Target, a PRC-barrel domain-containing protein from Archaea: MAKIAASRIRDRMVVTSQGHEVGLLFDLVADEKTGKLVALVIEPTTEEMRELLLTDREGLVLVPFTALRAIRDFIVVDAKRVPRKVKKVGMFARKERPAG

Starting nanobody (VHH): QVQLVESGGGLVQPGGRLRLSCAASGFTFSNAIMQWYRQSPGTERELVAAIQPGGGSTDYGDSVKGRFTISRDNAKTTVYLEMNSLKPEDTATYYCSAVNVRGQYWGRGTQVTVSS

Folding the sequences together gives this model.
């Protein structure tokens, strides 16, 4: 059974399953009653990602912990669960559909 | 201050339907993961459903897949749980939860009772 201290994964690079860079792990959110992790807080490292991803006012991206696929040299997350901004480039009122 | 107020619970017969609502305030709703949990007496609180800040992805507990649907309305700062084909096993207190970069927040819960 593999274990890693949370301090060892802080600032580790987060990538998608396809190898796309998301950013650096900034923080983790835990359920205070059970201790289970509920979310990853990621700081995007490129302007491209800051413009693509849905960020809060400090530029941080919130990814559900269930998106986590692996922790190796990189933290690997499911690309479909990384929140993106709704884009309207060249089209009016186009919206992403919720996955079911 | 963060507030999450659940509504829509009640008593329903097996096979019935309910829609839960959770009105949220005190945080930037569009940037939060919104979740529904439930808890029966003597059990651990369990995740029922979750929806991403952008609405692009949802997750469900195995026991409710295909029967429950989570959705959100960012303009009304409200998250919903449509519950269909209800079973006695779904009897629980249902809690709304919000997760943002600052932490996880909870509502007071609404009771759902499925009984003939």

The site combined hydrophobic strand residues of the target (Val29, Val38, Val41, Leu62, Pro64), loop residues including Leu54, Asp56 and Leu60, and the helical Thr66, Lys80 and Arg81. The nanobody met it with all three CDRs, while its framework Arg45 formed a salt bridge with target Asp31, close to the like-charged target Lys33. Numbering is sequential along each chain and follows no antibody scheme.

All structures and effects on binding described here were computed by structure prediction, not measured at the bench. Each mutant was compared with the parent sequence, meaning the best design at that point.

## Mutant 1: I33V/G55A/V101I

Binder Ile33 (CDR1) lay against target Leu62 and Pro64, and binder Val101 (CDR3) against target Val41, Asp56 and Leu60. Gly55 (CDR2) had no lasting contact. Predicted affinity fell sharply, and the model could not place the mutant reliably. Resizing both hydrophobic side chains may have spoiled a close fit, but no single substitution could be blamed.

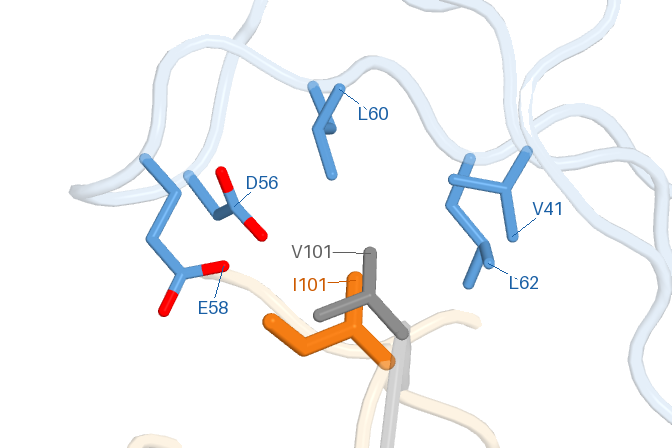
V101I near target Val41, Asp56 and Leu60, with the old side chain in gray, the new one in orange and target residues in blue. The close-ups each come from a single predicted structure, whose polar contacts are dashed; some don't hold up in repeat predictions, and the text doesn't count them.

## Mutant 2: G56D/V101R/Q104E

Binder Gly56 (CDR2) made no regular contact, Val101 occupied its largely hydrophobic patch, and Gln104 (CDR3) grazed target Val29, Ala30, Asp31 and Val38. The mutant underperformed in silico and had no dependable pose. Arginine may have been a poor match for target Val41 and Leu60, or glutamate may have been repelled by target Asp31.

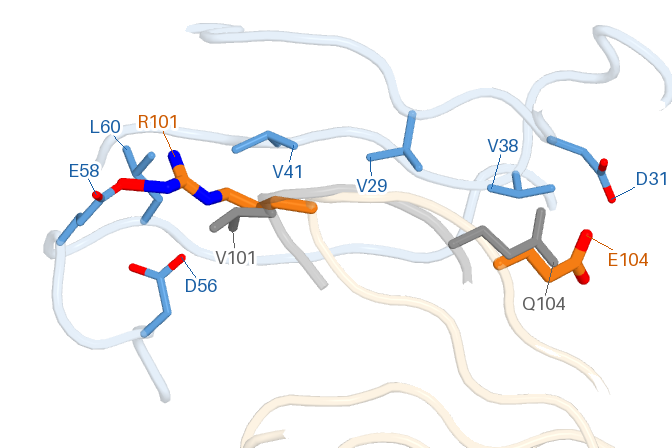
V101R and Q104E with target Val29, Asp31, Val38, Val41, Asp56 and Leu60.

## Mutant 3: S57P

Binder Ser57 in CDR2 rested on target Arg81. Proline there was predicted to be neutral, so the parent sequence stayed. Pro57 reached both Lys80 and Arg81 of the target, but binder Pro53 lost its contact with target Pro83, and the gain and loss may have cancelled.

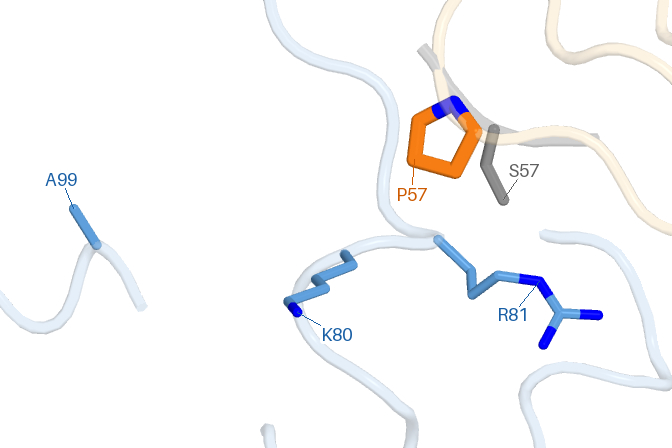
S57P beside target Lys80 and Arg81.

## Mutant 4: Q52W/G56D/S57A

All three positions lay in CDR2, where Gln52 and Ser57 leaned on target Arg81 and Gly56 had no steady partner. The calculation strongly disfavored the combination and settled on no clear binding mode. Tryptophan may have crowded target Arg81, or the loop may have needed the backbone freedom of Gly56.

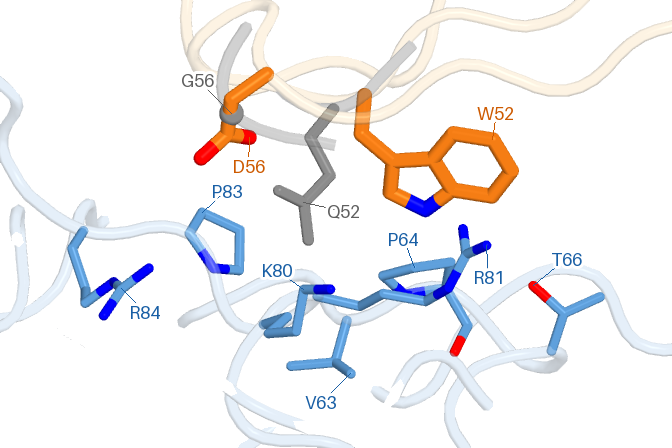
Q52W and G56D with target Pro64, Thr66, Lys80, Arg81 and Pro83.

## Mutant 5: I33V/G56D/T58A

Of these binder residues, only Ile33 consistently touched the target, at Leu62 and Pro64; Gly56 and Thr58 in CDR2 did not. The set was predicted to be highly deleterious, and its placement was uncertain. I33V and G56D had each appeared in earlier disfavored mutants, which made a shorter side chain at 33 and the loss of glycine both suspect without isolating either.

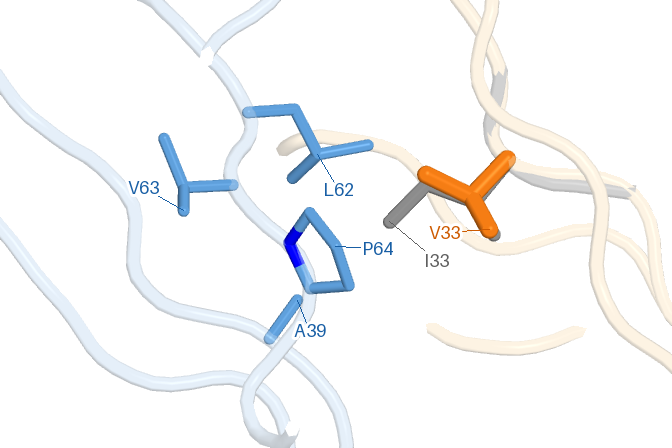
I33V, laid onto the parent's pose, near target Ala39, Leu62 and Pro64.

## Mutant 6: G55I

Binder Gly55 in CDR2 had no persistent contact with the target. With isoleucine in its place, predicted affinity rose, and this mutant became the parent sequence.

Ile55 only brushed target Lys80, Arg84 and Val86, but its neighbors rearranged. Binder Pro53 now packed on target Leu54, and Ser57 traded its contact with target Arg81 for a hydrogen bond to the backbone of target Lys80. Binder Val99 gained target Leu62, while Asn31 drew away from target Asp56. The benefit probably came more from a repositioned loop than from burial of the isoleucine.

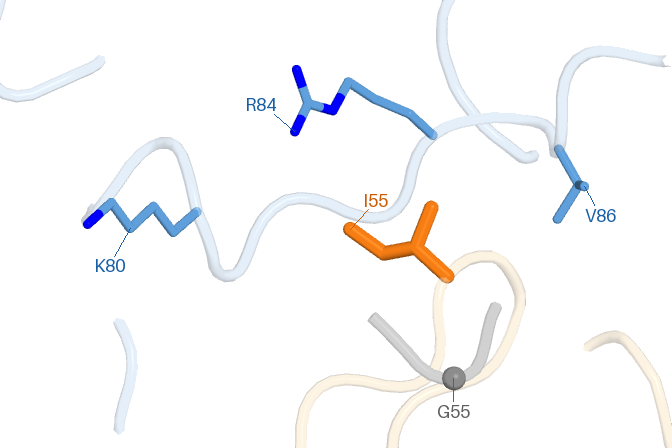
G55I with target Lys80, Arg84 and Val86.

## Mutant 7: Q52F/V99Y/V101R

Binder Gln52 packed against target Pro64 and Arg81. In CDR3, Val99 covered target Val29, Val38 and Leu62, and Val101 covered target Val41, Asp56 and Leu60. This mutant underperformed by a wide margin in silico, with no trustworthy pose. Every replacement was larger than the original, so crowding was a plausible cause.

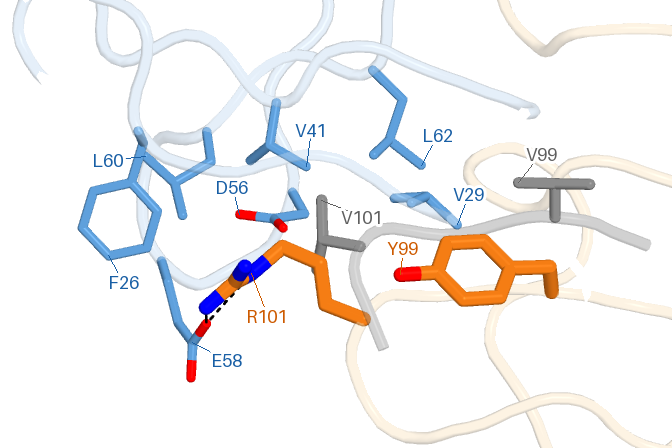
V101R and V99Y among target Val29, Val41, Asp56, Leu60 and Leu62.

## Mutant 8: N31I/P53S/S57P

Binder Asn31 (CDR1) made only glancing contact with target Leu54, Thr55, Asp56 and Leu62. In CDR2, Pro53 sat on target Leu54, and Ser57 hydrogen-bonded to the backbone of target Lys80. The calculation favored the combination, and all three substitutions joined G55I in the parent sequence.

Ile31 packed against target Leu54, Thr55 and Asp56, while Ser53 only skimmed target Leu54 and Pro83. Pro57 rested on target Arg81, and binder Gln52 gained a hydrogen bond to that arginine. Better hydrophobic cover of the target loop and firmer pairing with Arg81 could both have helped. Credit could not be divided, since the neutral result for S57P alone came from a different parent.

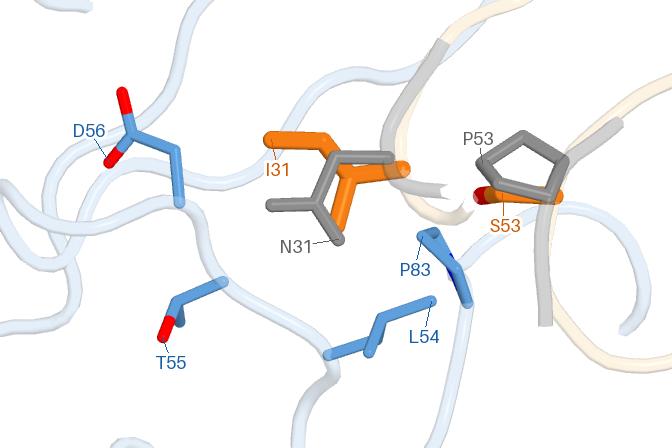
N31I and P53S with target Leu54, Thr55, Asp56 and Pro83.

## Mutant 9: Q35L

Binder Gln35, at the end of CDR1, had no stable contact with the target. Predicted affinity dropped steeply with leucine. Leu35 made no stable contact either, so the contacts did not explain the result; the glutamine may have supported the neighboring binder loops.

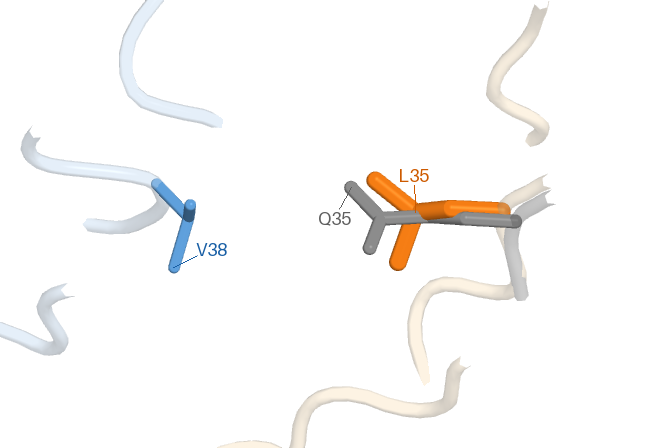
Q35L with target Val38.

## Mutant 10: S30D

Binder Ser30 in CDR1 lay at the rim, just reaching target Leu54. Aspartate was predicted to be deleterious. It kept that faint contact, but hydrogen bonds were lost from binder Gln52 to target Arg81 and from binder Asp59 to target Thr66. The added charge may have shifted the pose enough to loosen CDR2.

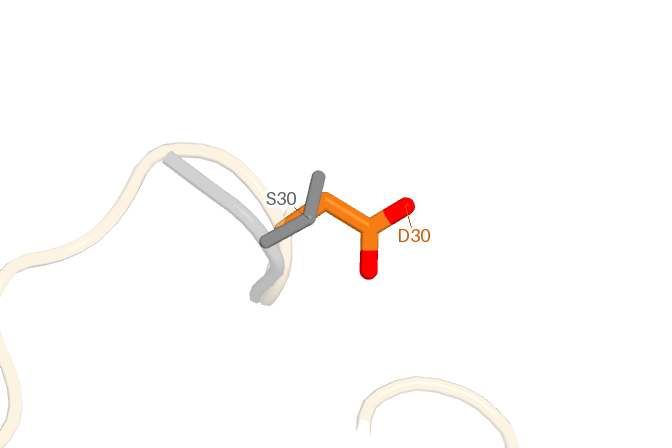
S30D, with no target residue close enough to be drawn.

## Mutant 11: Q52L/G54T/P57F

Binder Gln52 packed on target Pro64 and Arg81 and hydrogen-bonded to both the side chain and backbone of that arginine. Elsewhere in CDR2, Gly54 grazed target Leu54 and Pro57 touched target Arg81. The mutant was heavily disfavored by the calculation.

Leu52 packed on target Pro64, Arg81 and Pro83, Phe57 lay on target Lys80 and Arg81, and Thr54 had no steady contact. The wider packing apparently could not replace the glutamine's hydrogen bonds, although losing glycine and proline may also have reshaped the loop.

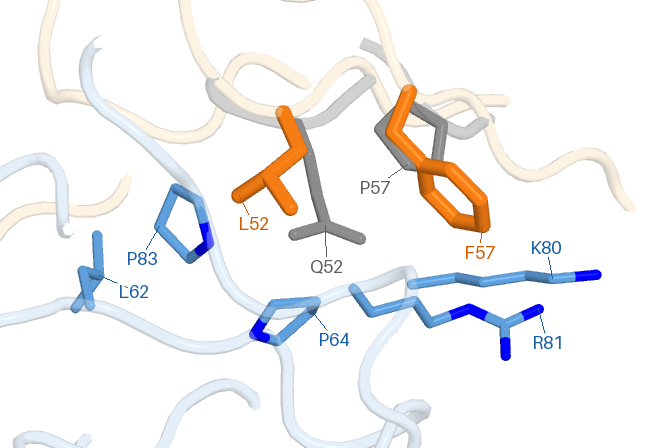
Q52L and P57F with target Pro64, Lys80, Arg81 and Pro83.

## Mutant 12: P57A/V99Y/V101I

Binder Pro57 contacted target Arg81, Val99 contacted target Val29 and Val38, and Val101 contacted target Val41, Asp56 and Leu60. Predicted affinity fell far below that of the parent sequence, and no convincing complex emerged. As in mutant 7, both CDR3 valines had been enlarged, which suggested limited room there, though P57A may have contributed.

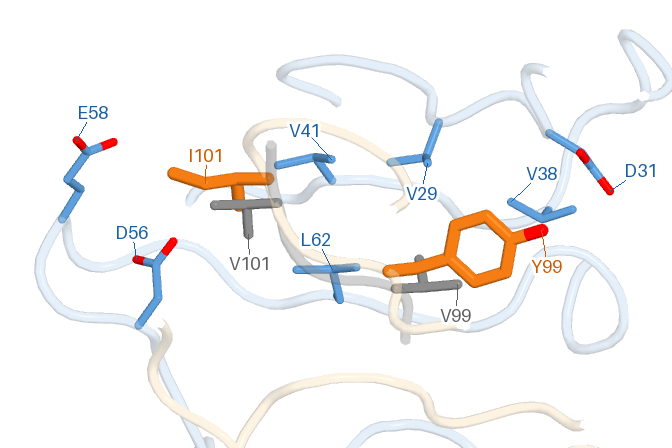
V101I and V99Y with target Val29, Val38, Val41, Asp56 and Leu62.

## Mutant 13: N100S

Binder Asn100 in CDR3 lightly touched target Val29 and Leu62. The serine mutant underperformed in silico. Ser100 kept those light contacts, and binder Arg102 gained a salt bridge with target Glu58. However, binder Val101 left target Leu60, and the hydrogen bonds from binder Gln52 to target Arg81 and binder Asp59 to target Thr66 disappeared. Asparagine may have held CDR3 in a shape that suited the whole interface.

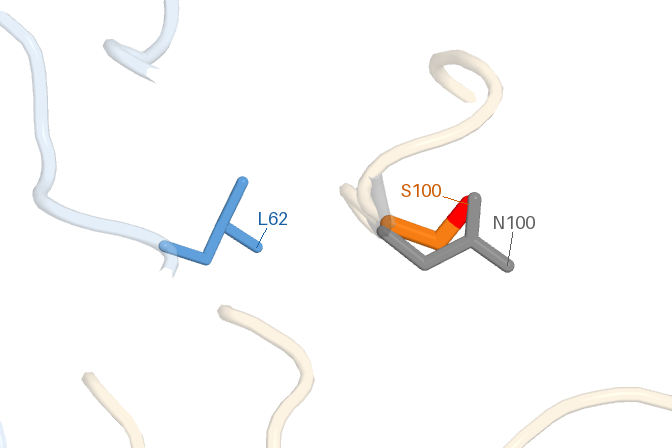
N100S beside target Leu62.

## Mutant 14: I31F

Binder Ile31 in CDR1 lay against target Leu54, Thr55 and Asp56. Phenylalanine was disfavored by the calculation. The ring kept these contacts and added target Leu62, but binder Val101 lost target Asp56 and Leu60, and binder Gln52 lost a hydrogen bond to target Arg81. The bulkier residue probably displaced CDR3 from the patch they shared.

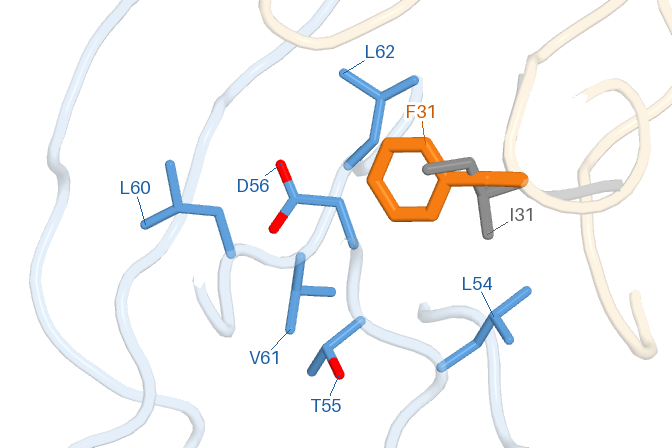
I31F with target Leu54, Thr55, Asp56, Leu60 and Leu62.

## Mutant 15: G103P

Binder Gly103 in CDR3 made only marginal contact with target Val29. Proline was predicted to be severely deleterious and left the pose unresolved. Its ring restricts the backbone and may have prevented a turn that glycine allowed.

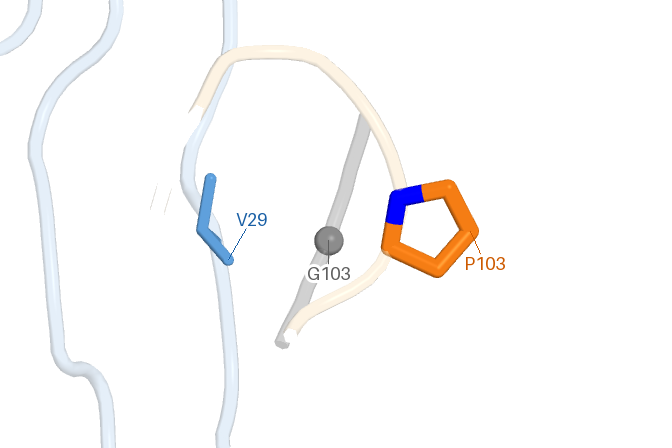
G103P near target Val29.

## Mutant 16: D59P

Binder Asp59 in CDR2 formed a hydrogen bond with target Thr66 and a salt bridge with target Arg81. Predicted affinity fell markedly with proline. Pro59 kept neither interaction and scarcely reached the arginine. Loss of the carboxylate was the simplest explanation, though proline could also have distorted the backbone.

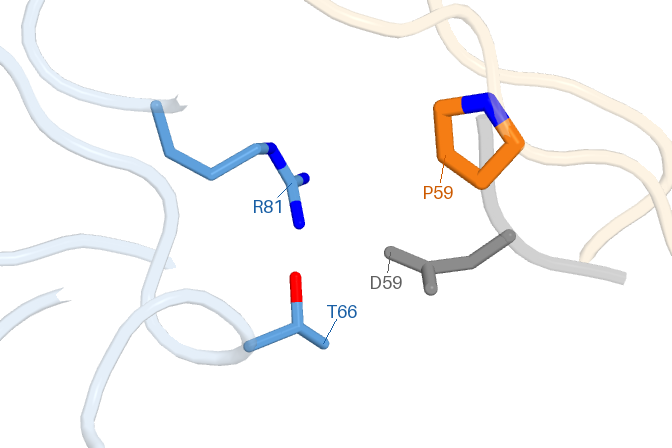
D59P with target Thr66 and Arg81.

## Mutant 17: Q52F

Binder Gln52 in CDR2 both packed on target Pro64 and Arg81 and hydrogen-bonded to the arginine's side chain and backbone. The phenylalanine mutant greatly underperformed in silico. Phe52 still packed on both residues but could not form those hydrogen bonds. This isolated substitution, in line with the earlier tryptophan, phenylalanine and leucine combinations, suggested that the polar amide mattered more than hydrophobic bulk.

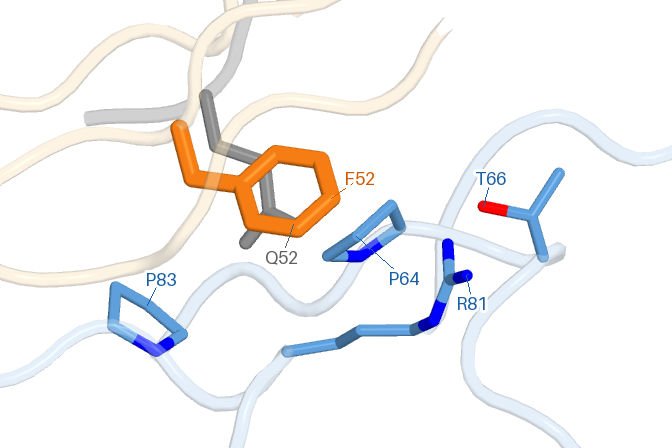
Q52F with target Pro64, Thr66, Arg81 and Pro83.

## The resulting design

The best design overall was mutant 8, which carried N31I/P53S/G55I/S57P. It far outperformed the starting nanobody in silico, with moderate confidence in the predicted interface.

Final sequence: QVQLVESGGGLVQPGGRLRLSCAASGFTFSIAIMQWYRQSPGTERELVAAIQSGIGPTDYGDSVKGRFTISRDNAKTTVYLEMNSLKPEDTATYYCSAVNVRGQYWGRGTQVTVSS

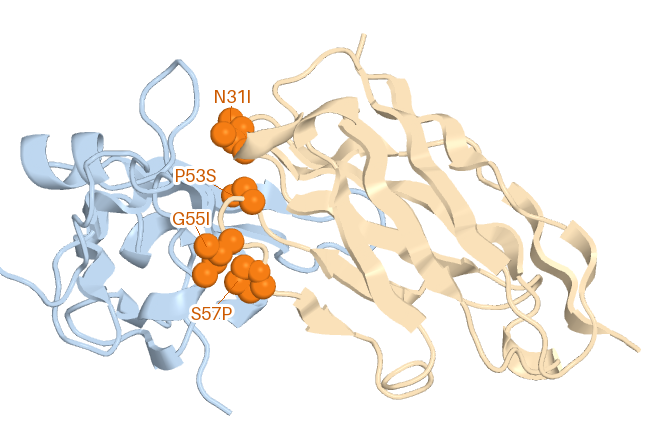
The whole final complex, with the target in pale blue, the binder in pale orange and side chains that differ from the start as orange spheres.

The predictions favored a polar grip on target Arg81: binder glutamine at 52 for hydrogen bonds, and aspartate at 59 for a salt bridge and a hydrogen bond to target Thr66. Isoleucine was favored over glycine at 55, while proline at 57 and serine at 53 were supported only as part of a combination.

On the target's hydrophobic surface, the favored design used modest aliphatic side chains: binder Ile31 on the Leu54–Asp56 loop, Ile33 on Leu62 and Pro64, Val99 on Val29 and Val38, and Val101 on Val41, Asp56 and Leu60. Positions 33, 99 and 101 were changed only in combinations, so their individual preferences remained uncertain. Binder Gln104 added packing on target Val38, and Arg45, never varied, kept its salt bridge with target Asp31.

The calculations argued against hydrophobic replacements at binder position 52, phenylalanine at 31, enlarging both CDR3 valines, aspartate at 30 and proline at 59 or 103. They also favored keeping binder Gln35 and Asn100, even though these made little or no contact with the target.